Researcher: The target is a two-component system response regulator from Planctomycetota, and the binder is a nanobody. Both chains are numbered sequentially.

Target sequence: MNSKKILIIDDEPDILWLTSLMLGKAGYEILTADSGRDVFEIIQNQKPDLLLIDLILPVIYGNWLCKQIKSSEEFKHIPIILFTAYHDIMTAEKAKSLGADGFITKPFEAKELIAKIDNILSESAAL

Starting nanobody sequence: QVQLQESGGGLVQPGGSLRLSCAASGTISDLIELGWYRQAPGKERELVASILRRGKTDYAESVEGRFTISRDNVKNTLYLQMNSLKPEDTAMYYCRDYYDGSWGQGTQVTVSS

Modelled complex:
Amino acid sequence: MNSKKILIIDDEPDILWLTSLMLGKAGYEILTADSGRDVFEIIQNQKPDLLLIDLILPVIYGNWLCKQIKSSEEFKHIPIILFTAYHDIMTAEKAKSLGADGFITKPFEAKELIAKIDNILSESAAL
Amino acid sequence: QVQLQESGGGLVQPGGSLRLSCAASGTISDLIELGWYRQAPGKERELVASILRRGKTDYAESVEGRFTISRDNVKNTLYLQMNSLKPEDTAMYYCRDYYDGSWGQGTQVTVSS
């Protein structure tokens, strides 16, 4: 069985580095992007199994990106977890209204992130 | 494995200041993001502040403007400068590494009214 492929979209290099190490240690294949600019091309070419999208991105906001992906017949099935800042008010209802399948508040623990990803990916596989 | 050791806690009057230190050891990957948490008796641990290796910080609303987190990447030491202390700041303060999820032993801060 090939490992699941996770695309991480965040403009903070330390977060990309930290998250990649956490998920790589857990056995995932990791793709990174530091902006929303090339995300559709990456999704098309690399076909990730799950997206982690930071809400605050340069040029293209993460909530807009999430809505665009979920509006695409080709890509709408890809699960999305939103990264939120500690000061942001995020609820399950707000995340759902954006089309996201979950959210994680920064700073986060490896176990919390991995458990969220595993749960969402196992729900997708059951369909 | 990361090892974390806090120091600098103590008893202080309201309005006073303390500076906490956390000596950290581990690989560079273990020290990408560090933070301070606190736990008052009967309450859950709460985030106080966090800092990335490149210096980006984040603060709990209750301490913003009064507390300053900083780090020395050469000494692998995390600091928390606490000014304008209030009785509500009384808690055990813990240092944390987010890659491994490790905690220190804690240092007690007591602000007596």

Modeller: Every structure and every effect on binding here is computed, a plausible estimate from a prediction model and not a laboratory measurement.

Researcher: Trial 1 is I28V/R96G, one mutation in CDR1 and one in CDR3. What happens when isoleucine is trimmed to valine and arginine loses its side chain?

Modeller: The pair gives a large predicted loss, so the starting design remains the incumbent. In it, the binder's Arg96 packs against the target's Glu109 and forms a salt bridge with it, while Ile28 has no steady contact. The model finds no reliable placement for the variant. Glycine cannot supply a positive charge to meet Glu109, which probably hurts, but the trial doesn't separate the two mutations.

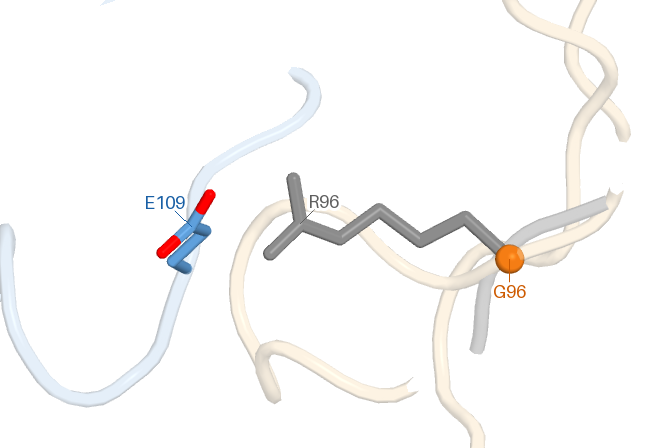
Close-up of R96G laid onto the earlier design's pose, with the old side chain in gray, the new one in orange and the target's Glu109 in blue. In every panel, a dashed line is a polar contact in that particular model; some don't hold up in repeat predictions, and the text doesn't count them.

Researcher: Trial 2 moves to CDR2 with L52M/Y59N. Can methionine stand in for leucine while asparagine replaces tyrosine?

Modeller: By the score this variant is far inferior, and the incumbent stays. Leu52 packs on the target's Glu12, Asp14 and Ile15, and the backbone of Tyr59 hydrogen-bonds to His87. With both residues changed, the predicted binding pose is no longer trustworthy. Methionine is also hydrophobic, so the contacts alone don't say which mutation does the damage.

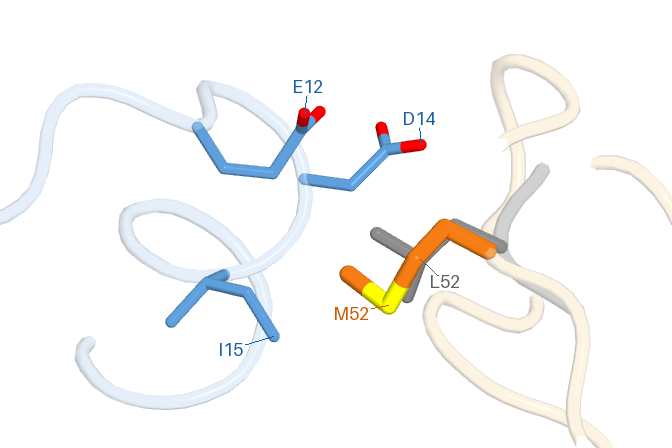
Close-up of L52M laid onto the earlier design's pose, with the target's Glu12, Asp14 and Ile15.

Researcher: Trial 3 is Y59D/Y99F. It puts an acid at 59 in CDR2 and takes only a hydroxyl from the tyrosine at 99 in CDR3. How does that rank?

Modeller: Much lower than the incumbent, which is kept. Tyr99 packs on the target's Leu18, Leu21 and Met22, a greasy patch that phenylalanine might be expected to suit as well. Tyr59 again offers its backbone hydrogen bond to His87. The variant yields no dependable pose, and since the mutations come together, the loss can't be assigned to either.

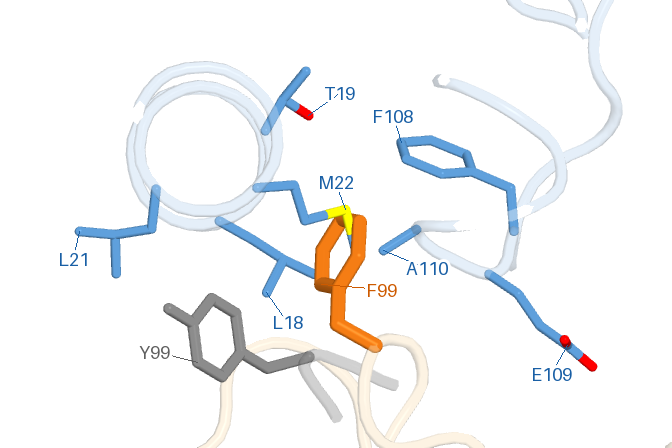
Close-up of Y99F laid onto the earlier design's pose, with target residues including Leu18, Leu21 and Met22.

Researcher: Trial 4 is a single mutation in CDR3, Y98E. What does a negative charge do in place of that aromatic ring?

Modeller: Predicted affinity decreases sharply, and the incumbent is unchanged. Tyr98 packs on the target's Pro107. With glutamate there, the model can't place the binder with any confidence. The likely reason is that a small charged side chain is a poor substitute for an aromatic one against proline. Here nothing else changes, so the loss belongs to position 98.

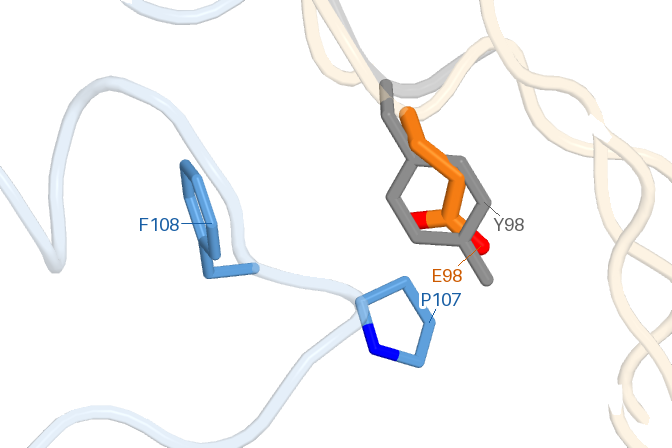
Close-up of Y98E laid onto the earlier design's pose, with the target's Pro107 and Phe108.

Researcher: Trial 5 is D30G/D58N, which removes one acid from CDR1 and another from CDR2. Is the binder better with or without them?

Modeller: Without them: the pair is computed to be favorable, and the variant becomes the new incumbent, carrying both mutations forward. Asp30 has no steady contact, and Gly30 only grazes the target's Trp17. Asp58 hydrogen-bonds to His87, whereas Asn58 packs on Tyr86 instead. Arg53, itself unchanged, now also packs on Trp17. The added packing may outweigh the lost hydrogen bond, though the two mutations share the credit.

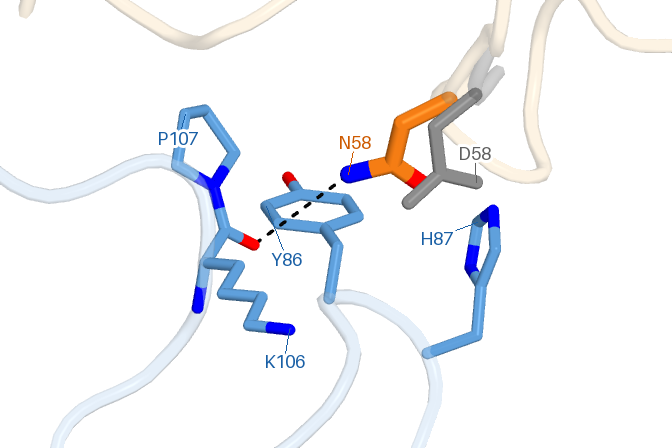
Close-up of D58N, with the target's Tyr86, His87, Lys106 and Pro107.

Researcher: Trial 6 is R54K/Y98L. It keeps the positive charge at 54 in CDR2, and at 98 it keeps a hydrophobic side chain but not the ring. Is that enough?

Modeller: No, the variant ranks far lower, and the trial 5 design stays the incumbent. Arg54 packs on the target's Pro13 and Asp14 and makes a backbone hydrogen bond to Asp14, while Tyr98 packs on Pro107. Neither set of contacts survives in a believable pose. Leucine lacks the aromatic face that tyrosine offers to proline, which may contribute, but the lysine could matter too.

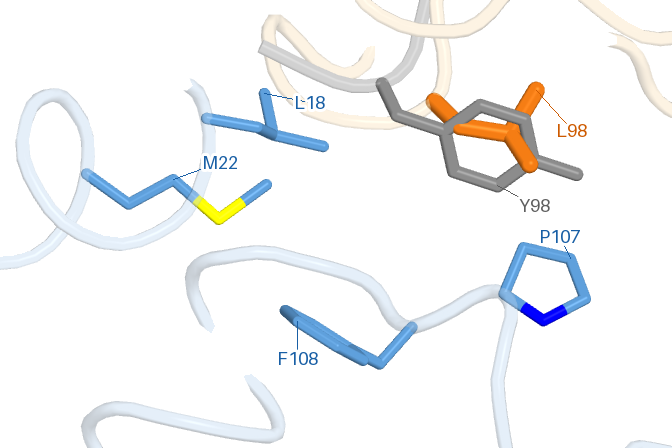
Close-up of Y98L laid onto the earlier design's pose, with target residues including Pro107 and Phe108.

Researcher: Trial 7 is R53K/R54H, replacing neighbouring arginines in CDR2. How do lysine and histidine compare there?

Modeller: They bring a clear predicted loss, though not a collapse, and the incumbent holds. Lys53 reproduces what Arg53 does, a backbone hydrogen bond to the target's Asp14 and packing on Trp17. His54 keeps the backbone bond to Asp14, adds a second hydrogen bond to it and still packs there, but no longer reaches Pro13. Histidine's smaller side chain could explain that missing contact. Whether it accounts for the whole loss is unclear.

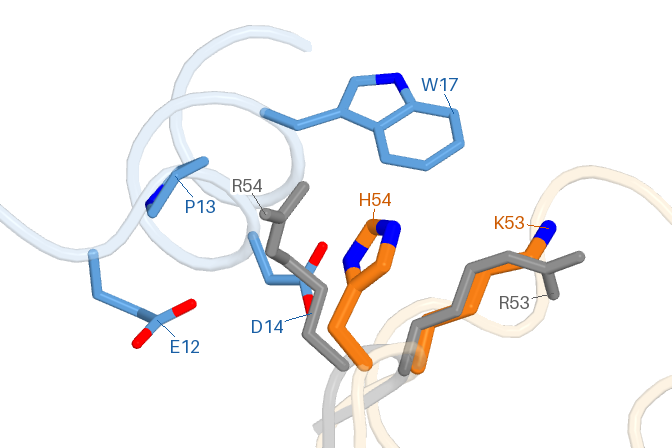
Close-up of R53K and R54H, with the target's Glu12, Pro13, Asp14 and Trp17.

Researcher: Trial 8 is Y98R. If glutamate fails at 98, does the opposite charge do better?

Modeller: It is also computed to be strongly unfavorable, so the incumbent stays. This time there is a pose to examine. Arg98 packs on the target's Met22 and Pro107 and gains a salt bridge with Glu109, yet the backbone hydrogen bond from Tyr59 to His87 disappears. The new salt bridge evidently doesn't compensate. Loss of the aromatic ring is a plausible cause, and it fits the result with glutamate.

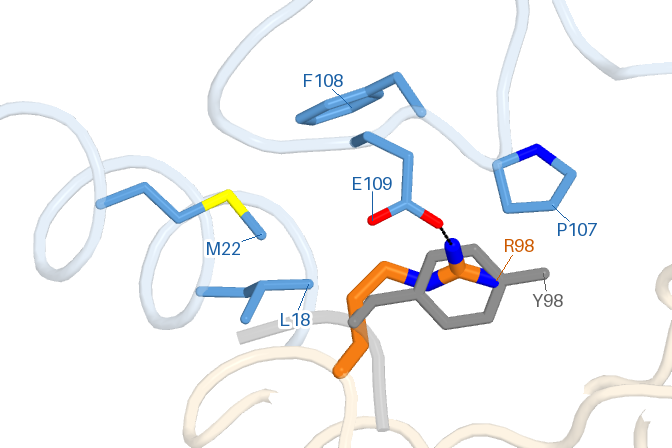
Close-up of Y98R, with target residues including Met22, Pro107 and Glu109.

Researcher: Trial 9 is L52R/Y59Q in CDR2. With the target's Glu12 and Asp14 nearby, does an arginine at 52 help?

Modeller: There is a large predicted loss, and the incumbent is retained. Leu52 touches those two acids but also packs on Ile15, and Tyr59 contributes its backbone bond to His87. The variant gives no pose worth relying on. A charged side chain is probably less at home beside Ile15 than leucine is, although Y59Q may carry part of the blame.

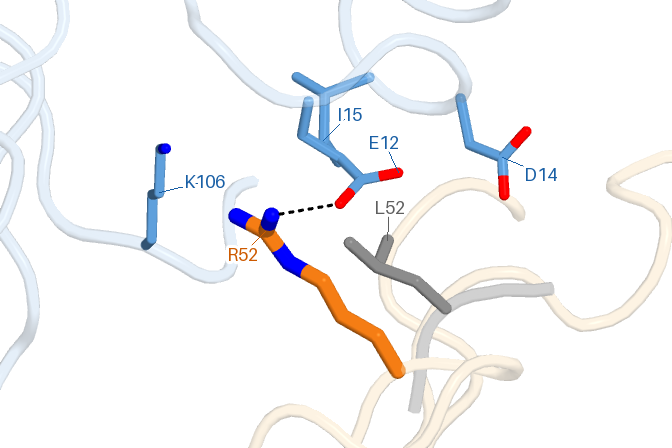
Close-up of L52R, with the target's Glu12, Asp14, Ile15 and Lys106.

Researcher: Trial 10 is E33Y/Y59L. An acid in CDR1 becomes a tyrosine, and the CDR2 tyrosine becomes a leucine. What is the effect?

Modeller: The variant ranks higher and becomes the incumbent, adding both mutations to D30G and D58N. Glu33 makes only slight contact with the target's Leu18 and Pro107, whereas Tyr33 packs on both and on Ile15. A large aromatic side chain likely suits that hydrophobic surface better than a charged one. Leu59 keeps the backbone hydrogen bond to His87. Ile28 gains packing on Trp17 as Arg53 gives it up. The gain belongs to the pair.

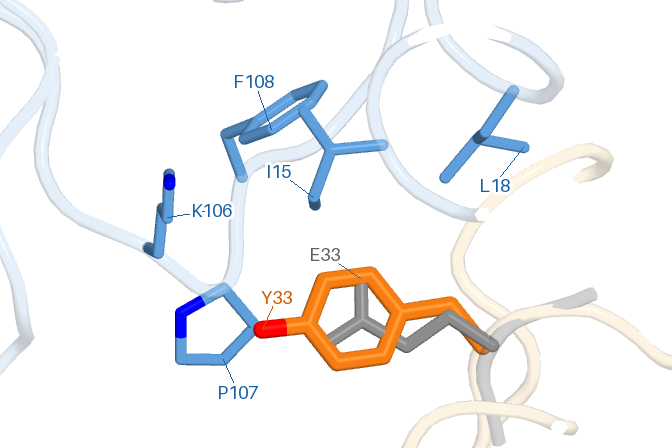
Close-up of E33Y, with target residues including Ile15, Leu18 and Pro107.

Researcher: Trial 11 returns to the CDR2 arginines with R53G/R54Q. Do they tolerate losing both charges?

Modeller: Predicted affinity decreases by a wide margin, leaving the incumbent in place. Arg53 gives a backbone hydrogen bond to the target's Asp14, and Arg54 does the same while packing on Pro13 and Asp14. After the change, the interface can't be predicted with confidence. Removing two positive charges beside an aspartate is a reasonable explanation, but the trial can't tell which position matters more.

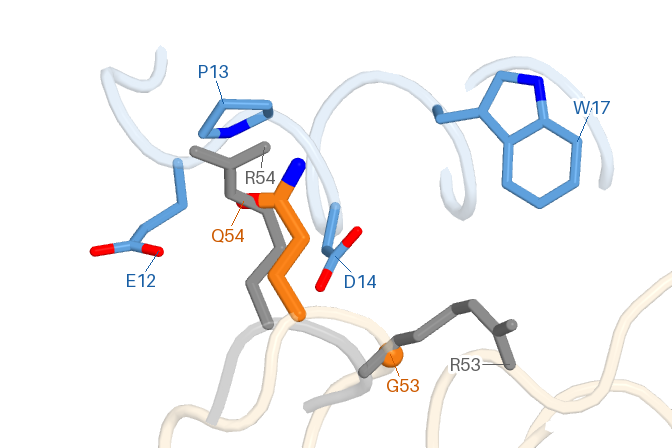
Close-up of R53G and R54Q, with the target's Glu12, Pro13, Asp14 and Trp17.

Researcher: Trial 12 is S50M/N58W, two much larger side chains in CDR2. Do they find something to hold?

Modeller: Apparently not: the variant is far inferior by the score, and the incumbent stands. Ser50 packs on the target's Pro107, and Asn58 lightly touches Ala85, Tyr86, His87 and Lys106. The enlarged versions leave the model without a convincing pose. The added bulk may be hard to fit where small side chains already sit against the target, but either mutation could be responsible.

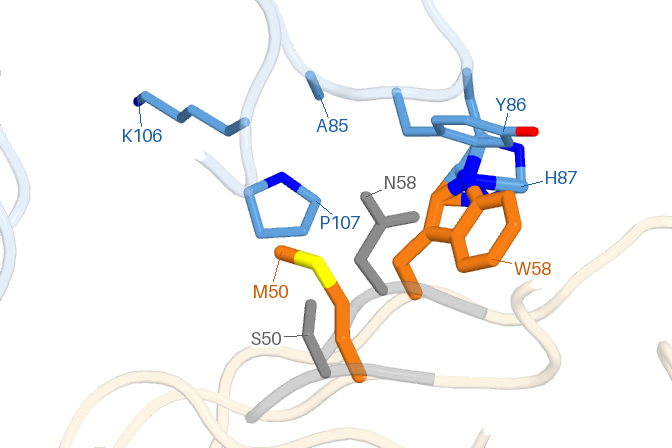
Close-up of S50M and N58W, with target residues including Tyr86, His87, Lys106 and Pro107.

Researcher: Trial 13 is S29F, alone in CDR1. Does a new aromatic ring pay off here?

Modeller: It ranks lower, by a plain margin, and the incumbent remains. Ser29 merely brushes the target's Leu18 and Leu21, while Phe29 packs on Trp17 and Leu21. Elsewhere, Leu59 loses its backbone hydrogen bond to His87, and Tyr99 loses its packing on Leu21. The large new ring probably gains its contacts at the expense of existing ones.

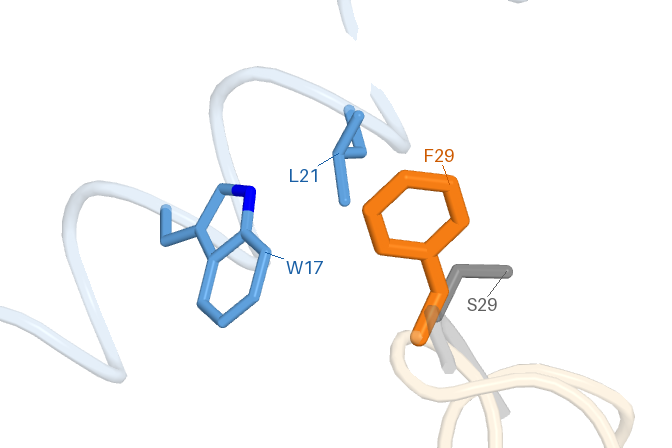
Close-up of S29F, with the target's Trp17 and Leu21.

Researcher: Trial 14 is L52M/K56R, both in CDR2. Does methionine fare differently at 52 with arginine at 56?

Modeller: The outcome is another large predicted loss, with no change of incumbent. It is a puzzling one. Met52 keeps leucine's packing on the target's Glu12, Asp14 and Ile15. Lys56 hardly meets Glu12, but Arg56 forms a salt bridge with it. Arg53 also gains a salt bridge with Asp14 and packing on Trp17. The listed contacts look richer, so they don't explain the result.

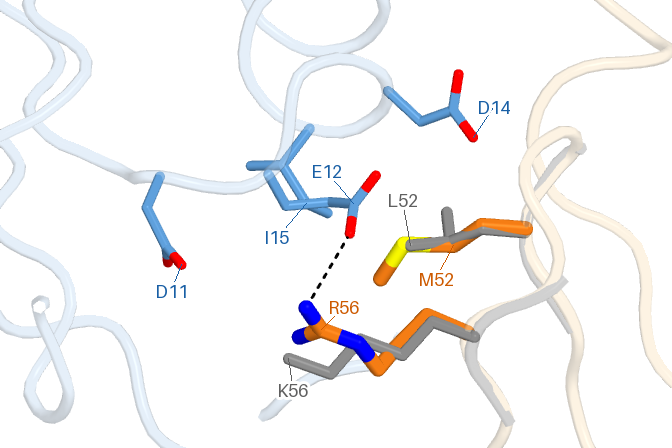
Close-up of L52M and K56R, with the target's Asp11, Glu12, Asp14 and Ile15.

Researcher: Trial 15 is I32V in CDR1, the removal of a single methylene. Can that matter?

Modeller: By prediction it matters a great deal: the variant falls far below the incumbent, which stays. Ile32 packs on the target's Asp14, Trp17 and Leu18, and Val32 no longer packs on Leu18. Ile28 also loses its packing on Trp17, and Leu59 its backbone bond to His87. The shorter side chain probably fills the hydrophobic contact less well. With only one mutation, the loss is clearly tied to position 32.

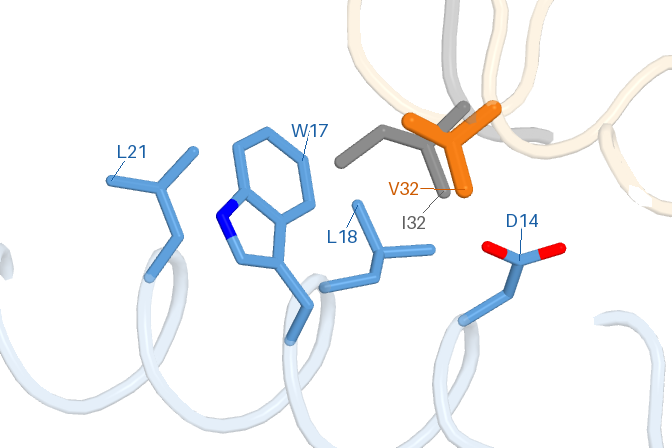
Close-up of I32V, with the target's Asp14, Trp17, Leu18 and Leu21.

Researcher: Trial 16 is Y33F/Y99S. One tyrosine keeps its ring in CDR1, and the other, in CDR3, is cut down to serine. How does the pair do?

Modeller: It is computed to be highly unfavorable, and the incumbent is kept. Tyr33 packs on the target's Ile15, Leu18 and Pro107, and Tyr99 on Leu18, Leu21 and Met22. No secure pose emerges from the variant. Serine is too small and polar to replace an aromatic ring on that greasy patch, a likely source of trouble, though Y33F isn't cleared.

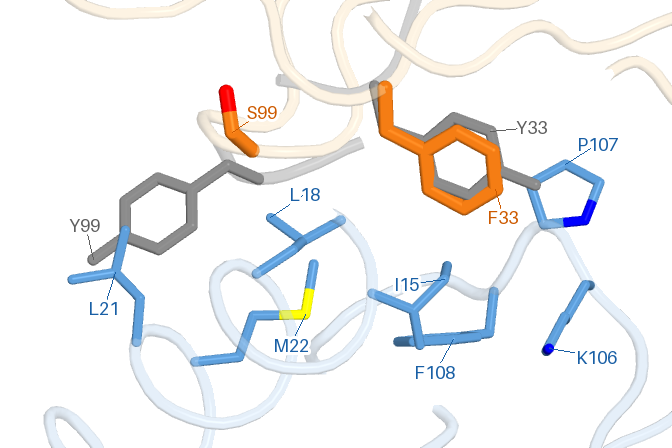
Close-up of Y33F and Y99S, with target residues including Ile15, Leu18, Leu21, Met22 and Pro107.

Researcher: Trial 17 is S50L/Y98L, with leucine in both CDR2 and CDR3. Does added hydrophobicity at 50 make up for the ring lost at 98?

Modeller: The score says no, by a large margin, and the incumbent doesn't move. Ser50 packs on the target's Pro107, and Tyr98 now packs on both Pro107 and Phe108. Those contacts can't be recovered from the variant's uncertain model. Losing the aromatic side chain beside proline and phenylalanine may be costly, but the larger residue at 50 could also interfere.

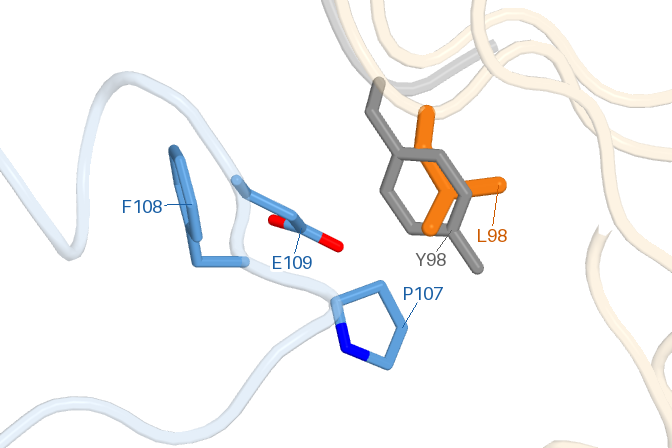
Close-up of Y98L, with the target's Pro107, Phe108 and Glu109.

Researcher: Trial 18 is Y33I/N58W. It tries an aliphatic side chain at 33 in CDR1 and tryptophan again at 58 in CDR2. Where does it land?

Modeller: Well below the incumbent, which is retained. Tyr33's packing on the target's Ile15, Leu18 and Pro107 and Asn58's light touches around Tyr86 and His87 give way to a pose the model doesn't trust. Isoleucine is hydrophobic but smaller and not aromatic, so it may cover less of the surface. Tryptophan's bulk is an equally possible cause.

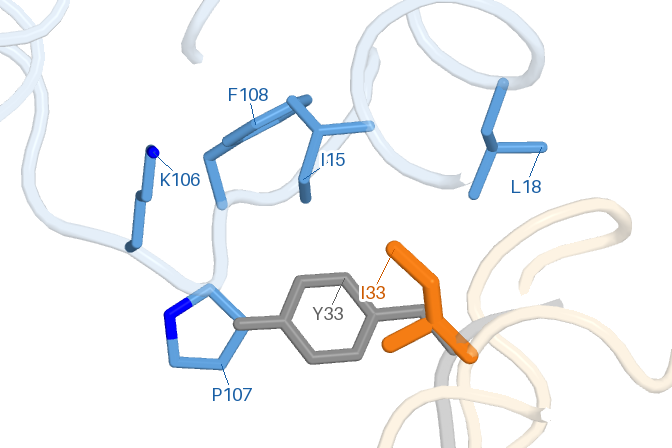
Close-up of Y33I, with target residues including Ile15, Leu18 and Pro107.

Researcher: Trial 19 is R96H, a single mutation in CDR3. Can histidine do arginine's job?

Modeller: It brings a predicted gain, and the variant becomes the incumbent. Arg96 packs on the target's Glu109 and forms a salt bridge with it. His96 still packs there and replaces the salt bridge with a hydrogen bond. Tyr98 also gains a backbone-to-backbone hydrogen bond with Ala110. That extra bond may help, but the contacts don't fully show why histidine should surpass arginine.

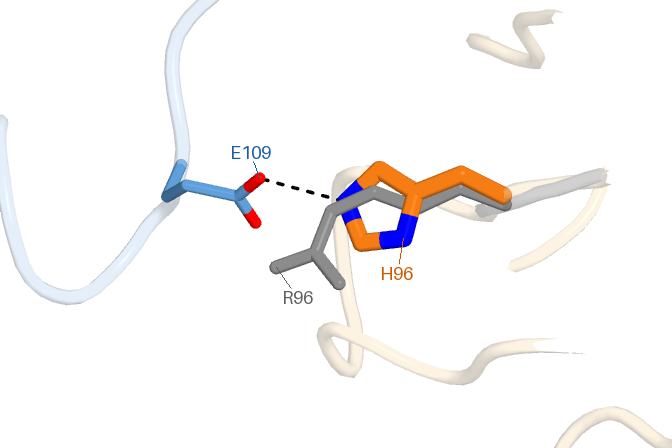
Close-up of R96H, with the target's Glu109.

Researcher: Which design stands at the end, and how does it compare with the start?

Modeller: The trial 19 design is the overall best. It carries D30G, E33Y, D58N, Y59L and R96H, ranks far higher than the start, and has a confidently predicted interface.

Final nanobody sequence: QVQLQESGGGLVQPGGSLRLSCAASGTISGLIYLGWYRQAPGKERELVASILRRGKTNLAESVEGRFTISRDNVKNTLYLQMNSLKPEDTAMYYCHDYYDGSWGQGTQVTVSS

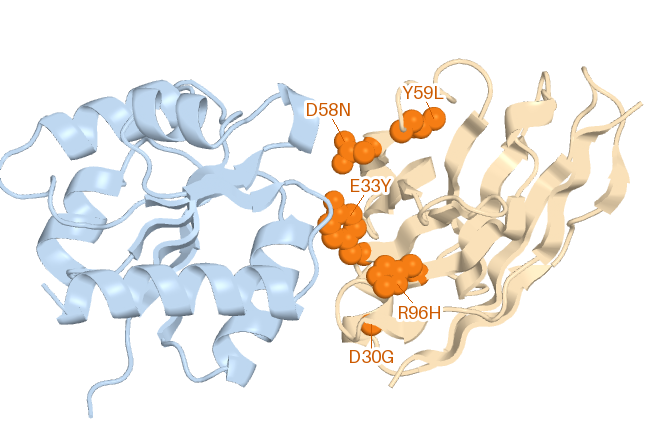
The whole final complex, with the target in pale blue, the binder in pale orange and the side chains that differ from the start as orange spheres.

Researcher: What, then, does this target want from a binder?

Modeller: The predictions favor a hydrophobic, partly aromatic core with polar contacts at its edges. The firmest evidence comes from single mutations. Position 98 wants tyrosine against the target's Pro107 and Phe108: glutamate and arginine each fail alone, and leucine fails in two pairs. Position 32 wants isoleucine over valine, against Trp17 and Leu18. Position 96 wants a side chain that can engage Glu109, with histidine ahead of arginine; glycine loses, but only alongside I28V.

Other preferences rest on paired mutations and are less certain. Tyrosine at 33 suits Ile15, Leu18 and Pro107, and tyrosine at 99 suits Leu18, Leu21 and Met22; no replacement tried at either improves on it. Leucine at 52 is the safest choice beside Ile15, even though methionine can keep its contacts. Arginine at 54 is favored near Pro13 and Asp14, while the backbone at 53 supplies a hydrogen bond to Asp14. At 59, leucine appears in a gain and preserves the backbone bond to His87, whereas asparagine, aspartate and glutamine appear only in losses.

As for what to avoid, the predictions disfavor bulk at 29, and probably at 50 and 58, where serine and asparagine serve better. They also warn against trading the tyrosine at 98 for a salt bridge. A new contact is worth having only if the rest of the interface holds, and even a richer set of contacts doesn't guarantee a better rank.